Student: What surface does this 76-residue minibinder cover?

Tutor: A largely hydrophobic patch on a bacterial ligand-binding SRPBCC domain-containing protein, formed by a helix and neighboring strands and loops, with arginines at one edge. All structures and binding outcomes here are computed rather than measured.

Student: The target is: MKVALSTNIDLPPDEVWRRVQTPELLMHIAAPLVRFNMVNPAHASNFGEQERFLVDLTLFGLLPFGKQWIVPTVHMDDAAIWPKKLRDNGYSALITTWDHWITVEPDGERGTRYRDEVEVKAGLLTPFVWLFSQVFYRHRQRRWRALAERISGCSKR

The starting binder is: SDEAAVRIFAATVAYLYAESSEDELDELRAVLRRIREEIDRRGASSLVRELLEVAEDWLNHVPREEARRHVDRVLQ

Predicted structure:
Amino acid sequence: MKVALSTNIDLPPDEVWRRVQTPELLMHIAAPLVRFNMVNPAHASNFGEQERFLVDLTLFGLLPFGKQWIVPTVHMDDAAIWPKKLRDNGYSALITTWDHWITVEPDGERGTRYRDEVEVKAGLLTPFVWLFSQVFYRHRQRRWRALAERISGCSKR
Amino acid sequence: SDEAAVRIFAATVAYLYAESSEDELDELRAVLRRIREEIDRRGASSLVRELLEVAEDWLNHVPREEARRHVDRVLQ
Repeated sequence: MKVALSTNIDLPPDEVWRRVQTPELLMHIAAPLVRFNMVNPAHASNFGEQERFLVDLTLFGLLPFGKQWIVPTVHMDDAAIWPKKLRDNGYSALITTWDHWITVEPDGERGTRYRDEVEVKAGLLTPFVWLFSQVFYRHRQRRWRALAERISGCSKR
Repeated sequence: SDEAAVRIFAATVAYLYAESSEDELDELRAVLRRIREEIDRRGASSLVRELLEVAEDWLNHVPREEARRHVDRVLQ
């Protein structure tokens, strides 16, 4: 089952593209719904530093979910060409497919068009994992918009 | 565990219910109806049936304000 969600982020496209490649953004926009703790490596400033990252998850501030791998991959043929894409795959024994794509491009009016697309497969649990994905990406985009407003609001005068 | 999965899912549905527009909730209800039809046709495990019942209960029987209070408590 698939989720697709777009929003405008009130920041320049290059800044949005830089930030989506960082664990810092991921941890900020996921919290507090999902808390990501970096396990291996324990510290990273950019997803380009390693091929995959082991994270430890806590869901809804209450439930340790355990460790899983995330595999961020940049997909662009030319740094000067939009849109730019980041594939952020996750996998576990329970969820056989969590195929997440982030798309970043200029928004013709102002700021950046930011898009999350995910395909989830978890057998008979697929509809329920899909519902969780609906919540998670709405939460992420809401927090992303709020962060961008704080950053740009300092320069709004 | 199954109990943990049900708790995570209940919080997920409560969040979606509290934060979604009425149009988004109508789409969610349509998805749940399709899931129920599929389960009735093919059968399902007790876990899958419980997850569906939890979703239906929140969306049909719980006031939206109660869902928001639950989410606020969970996310603090």

The first candidate carries T12F, L52V and V74I. Binder T12 touches target F132 and V135, L52 touches target F128, and V74 touches target F60. Is it predicted to hold on as well as the start?

Tutor: No, it is predicted to hold on less well, and no reliable pose emerges. Phenylalanine may be too large for position 12, but the three effects cannot be separated. The start remains our reference, the best design so far.

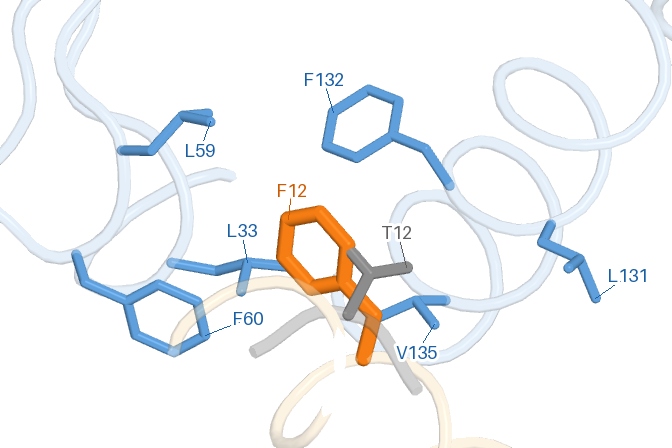
T12F near target F60, F132 and V135, with the old side chain gray, the new one orange and target residues blue. Each close-up shows one of several predicted models, with close polar atoms joined by dashes; a bond that most other predictions lack is treated as absent in the text.

Student: In binder helix 1, F9 rests against target F128 and L131. Would the F9M candidate be expected to bind less well than the reference?

Tutor: No, it is expected to bind far better. M9 keeps F128, while binder T12 and L16 pick up L131. Flexible methionine probably lets the helix settle more closely than a rigid ring does. This becomes the reference.

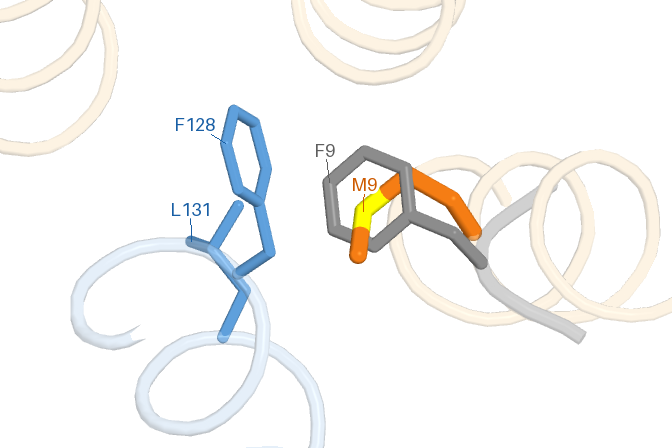
F9M beside target F128 and L131.

Student: Binder L51, in helix 3, also touches target F128. Is predicted binding weaker or stronger with L51Q?

Tutor: Much weaker, by prediction. Q51 still reaches F128, so the likely problem is chemistry: a polar amide gives up water without finding hydrogen-bond partners on that ring.

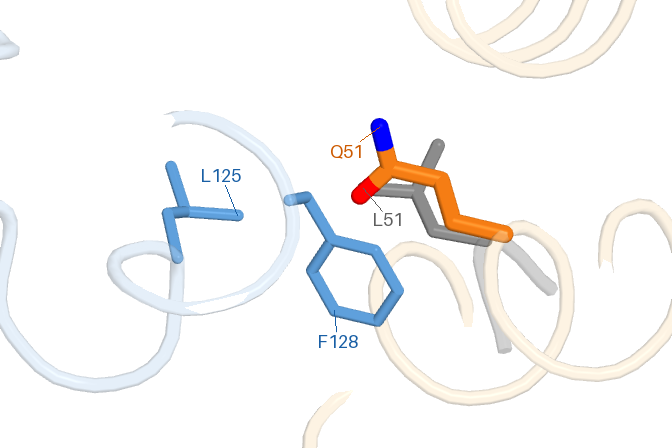
L51Q near target L125 and F128.

Student: Binder M9 leans on target F128. Would M9R be preferred over the reference?

Tutor: No, the reference is predicted to bind far better. The candidate cannot be placed confidently. Arginine is flexible too, but burying its charge in this oily spot is presumably costly.

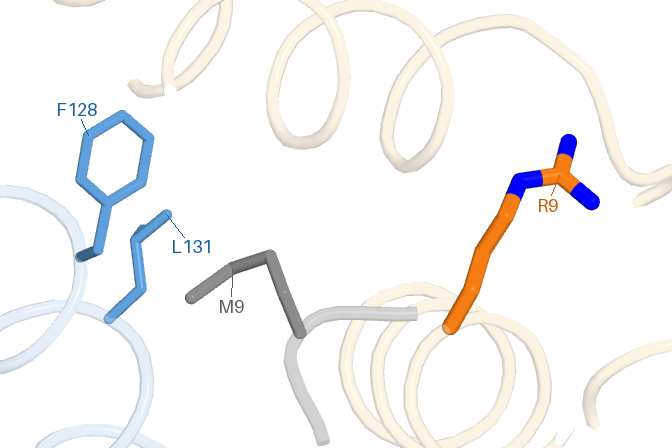
M9R, laid onto the earlier design's pose, near target F128 and L131.

Student: Next come I8V, L28F and I35A. Binder I8 touches target L59, F60 and L63; in helix 2, L28 touches target L131 and I35 target P127. Does this candidate outperform the reference?

Tutor: Yes, it is predicted to, and all three mutations carry forward. V8 keeps F60 and L63, A35 keeps P127, and F28 spans target W130, L131 and Q134. Binder I39 also gains target F128, while V48 loses it. A broader ring alongside two smaller side chains may improve the fit, though none earns individual credit.

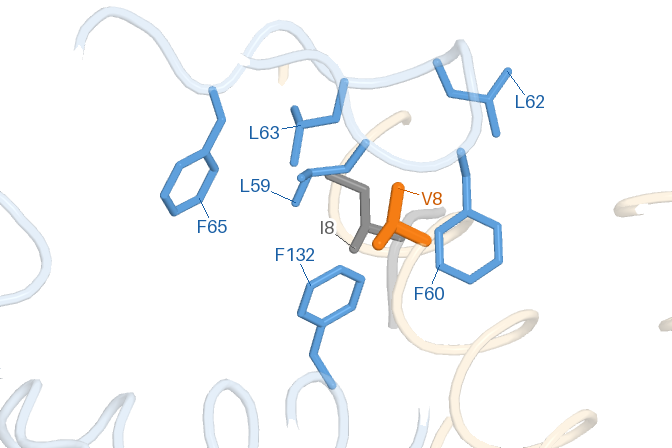
I8V among target L59, F60, L62 and L63.

Student: Binder V8 now meets target F60 and L63, M9 meets target F128, and V31 meets target M1 and W130. Should I expect V8A, M9Y and V31R together to leave binding intact, or change it?

Tutor: Expect a large change for the worse. There is no trustworthy pose to inspect. Tyrosine returns a ring to position 9, where methionine does better than phenylalanine, but the other mutations may contribute.

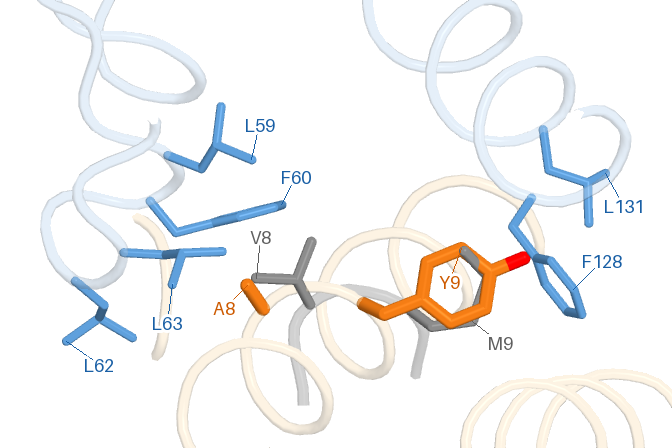
V8A and M9Y near target F60, L63, F128 and L131.

Student: Consider T12Y, L16E and E19Q. Binder T12 contacts target L131, F132 and V135; L16 contacts target L131, Q134 and V135; E19 grazes target R142. Is this candidate modelled to hold on as well as before?

Tutor: No, its predicted hold is far weaker. The pose shifts, with Y12 hydrogen-bonding to the target backbone at L33 and F60, E16 forming a salt bridge with R142, and Q19 still grazing it. Binder V8 loses F60 and Y15 loses V135. The new polar bonds apparently fail to repay the disturbed packing.

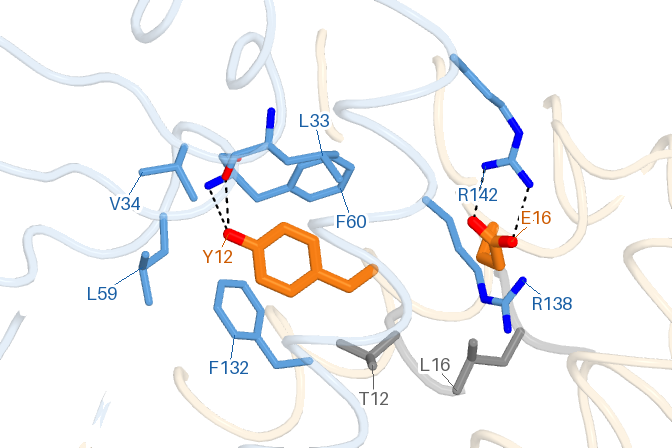
T12Y and L16E near target L33, F60, R138 and R142.

Student: Binder E38, in helix 2, only brushes target L124. Would the E38L candidate be expected to bind less well than the reference?

Tutor: No, comparable binding is expected, so the reference stays. L38 does settle against L124, but this loop contact may be too peripheral to matter.

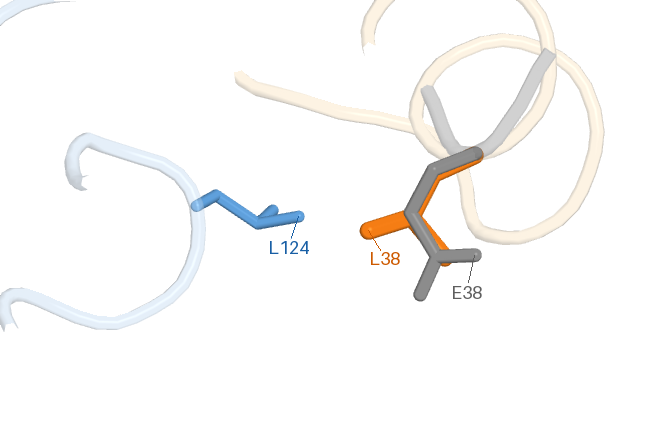
E38L beside target L124.

Student: Binder Y15 touches target V135 and hydrogen-bonds to R142. E19 skims that arginine, and L32 skims target F128 and L131. Is computed binding weaker or stronger with Y15T, E19L and L32F?

Tutor: Neither, as modelled, and none is kept. T15 retains V135, L19 meets target R138 and H139, and F32 meets target P127, F128 and L131. Added packing may offset losses elsewhere, including binder A4's contact with target L63.

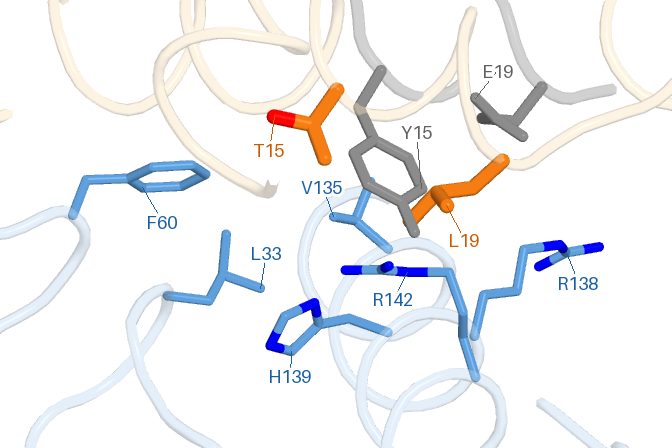
Y15T and E19L near target V135, R138, H139 and R142.

Student: Now V8A and V31R come with L51F. Binder V8 touches target F60 and L63, V31 target M1 and W130, and L51 target F128. Would this candidate be preferred?

Tutor: No, the reference is predicted to bind better. A8 and R31 keep those partners, and F51 adds target L125. Alanine may fill its space poorly, or arginine may suit its nonpolar neighbors badly; the contacts alone do not explain the loss.

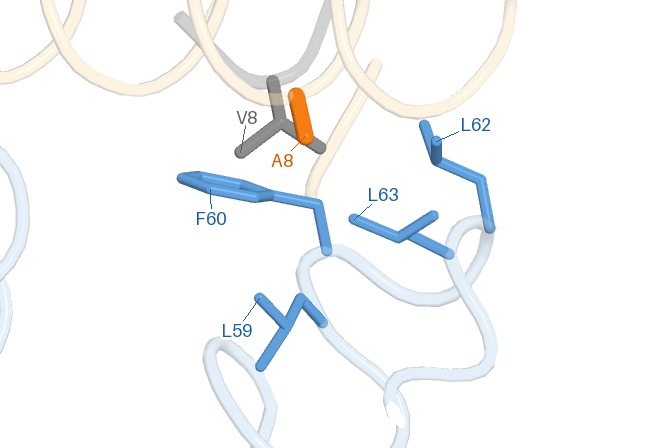
V8A among target L59, F60, L62 and L63.

Student: Binder I39, in helix 2, reaches target F128. Does I39V outperform the reference?

Tutor: No, they are predicted to perform alike, and I39 stays. The shorter valine has no consistent target contact, suggesting that this touch on F128 is dispensable.

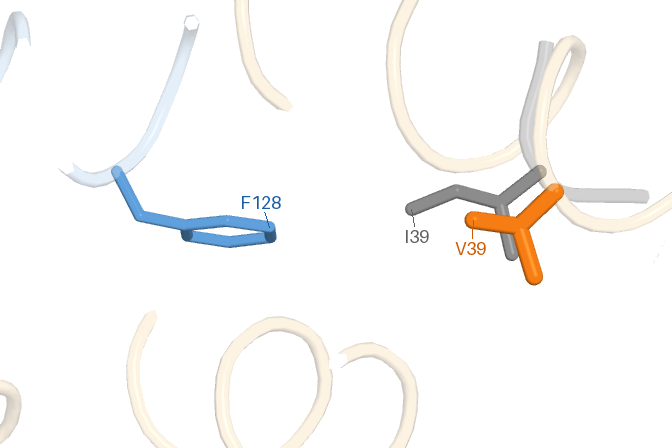
I39V near target F128.

Student: Binder A11, in helix 1, sits against target F60. Should I expect A11R to leave binding intact, or change it?

Tutor: Expect it intact. R11 keeps F60, hydrogen-bonds to its backbone and reaches target L62. The cost of ordering and partly desolvating a long side chain may cancel those gains. The reference keeps alanine.

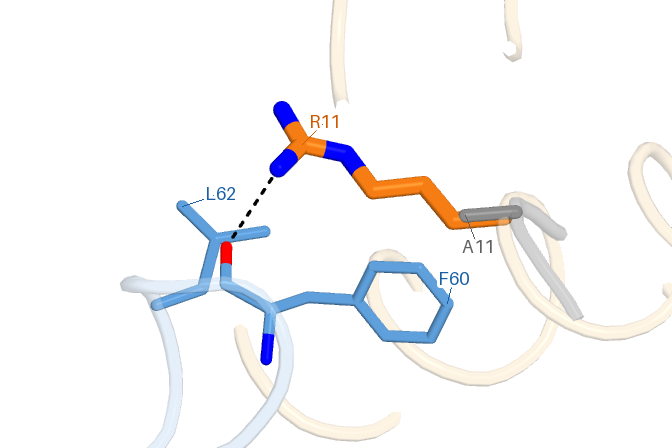
A11R beside target F60 and L62.

Student: Y15I replaces the binder tyrosine that touches target V135 and hydrogen-bonds to R142. Is this candidate still predicted to hold on as well?

Tutor: Yes, and the prediction is better still, making it the reference. I15 loses the hydrogen bond but bridges target F60 and V135. Binder S20 gains a hydrogen bond to target R138, while L75 leaves F60. A compact, wholly nonpolar side chain seems to suit the space between target loop and helix.

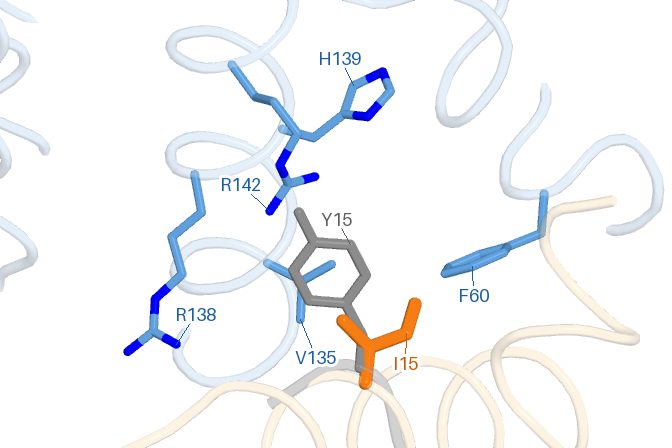
Y15I near target F60, V135, R138 and R142.

Student: Binder V31 lies against target M1, P127 and W130. Would the V31W candidate be expected to bind less well than the reference?

Tutor: Yes, it is expected to bind far less well, with no dependable pose. Tryptophan probably overfills a space that valine fits, so V31 stays.

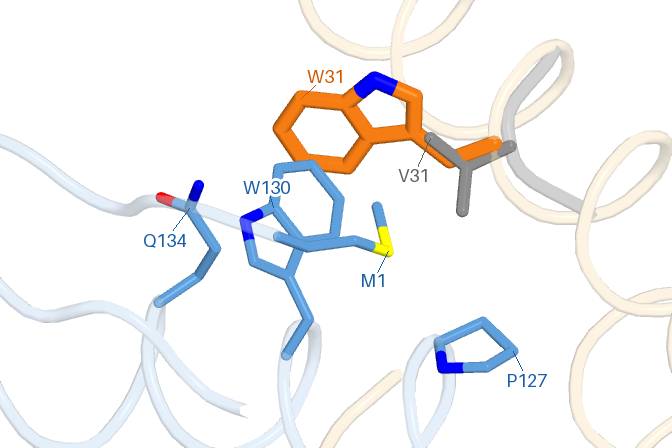
V31W, laid onto the earlier design's pose, near target M1, P127 and W130.

Student: Binder R42, in helix 2, touches target L124. Is predicted binding weaker or stronger with R42F?

Tutor: Neither, by prediction, so it is not adopted. F42 makes no lasting target contact, and binder I39 loses target F128. This end of the helix appears to contribute little.

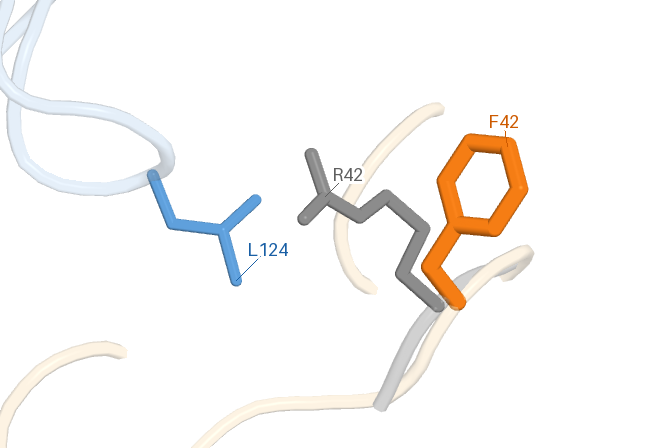
R42F near target L124.

Student: Binder E19 now forms a salt bridge with target R142, while I39 touches target F128 and R42 target L124. Would a candidate with E19R, I39V and R42M be preferred?

Tutor: No, neither is predicted to bind better, and the reference stands. R19 puts a positive charge near R142, V39 and M42 lose steady contact, and binder V48 gains L124. Water may screen the charges at this edge, making the salt bridge less valuable than it looks.

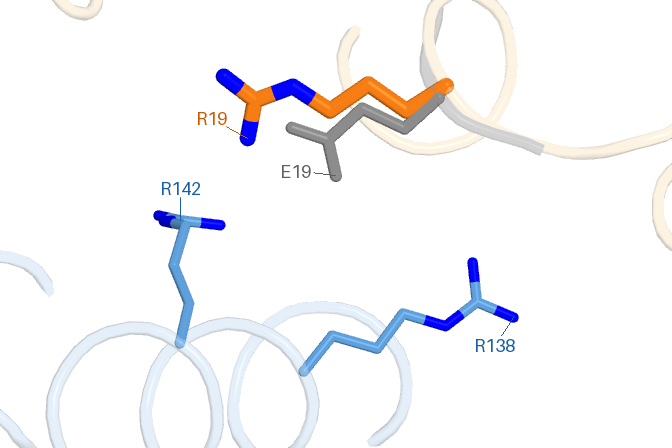
E19R near target R138 and R142.

Student: Binder A4, early in helix 1, touches target L63. Does A4G outperform the reference?

Tutor: No, their computed binding is alike, and A4 stays. G4 only brushes target L62 and L63, so the lost methyl probably adds little.

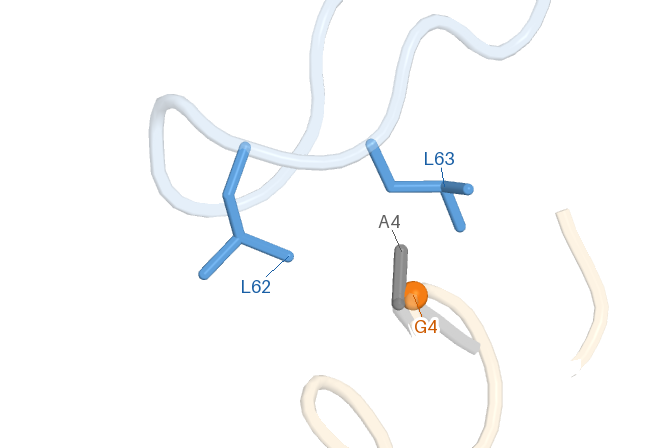
A4G beside target L62 and L63.

Student: Which design is best overall?

Tutor: The one carrying I8V, F9M, Y15I, L28F and I35A. It has a confidently modelled interface and is predicted to bind far better than the start.

Its sequence is: SDEAAVRVMAATVAILYAESSEDELDEFRAVLRRAREEIDRRGASSLVRELLEVAEDWLNHVPREEARRHVDRVLQ

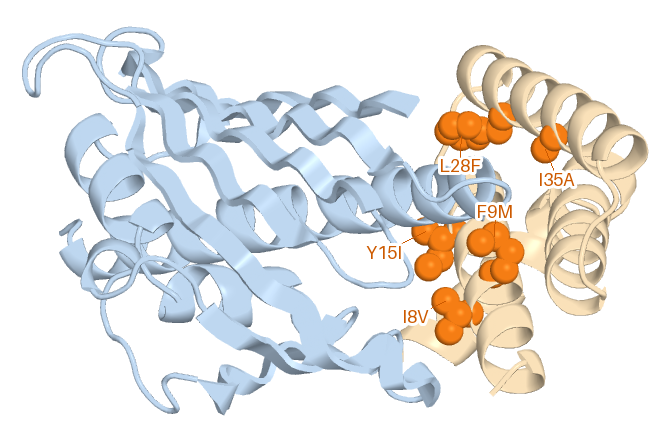
The final complex, with the target pale blue, the binder pale orange and side chains that differ from the start as orange spheres.

Student: So what does this target want from a binder?

Tutor: The predictions favor nonpolar side chains sized to fit around target F60 and along the helix from P127 to V135. The clearest preferences are flexible methionine at binder position 9 and leucine at 51, both against target F128, isoleucine at 15 between target F60 and V135, and compact valine at 31 beside target W130. Binder V8, F28 and A35 are favored as a set. T12 and L16 line the target helix and seem worth keeping, though that evidence comes from combined mutations.

The predictions disfavor phenylalanine or arginine at binder position 9, a polar amide at 51 and great bulk at 31. They are indifferent to the substitutions at 4, 11, 38, 39 and 42. Extra hydrogen bonds and salt bridges bring no dependable predicted gain, so avoid trading well-fitted hydrophobic packing for them.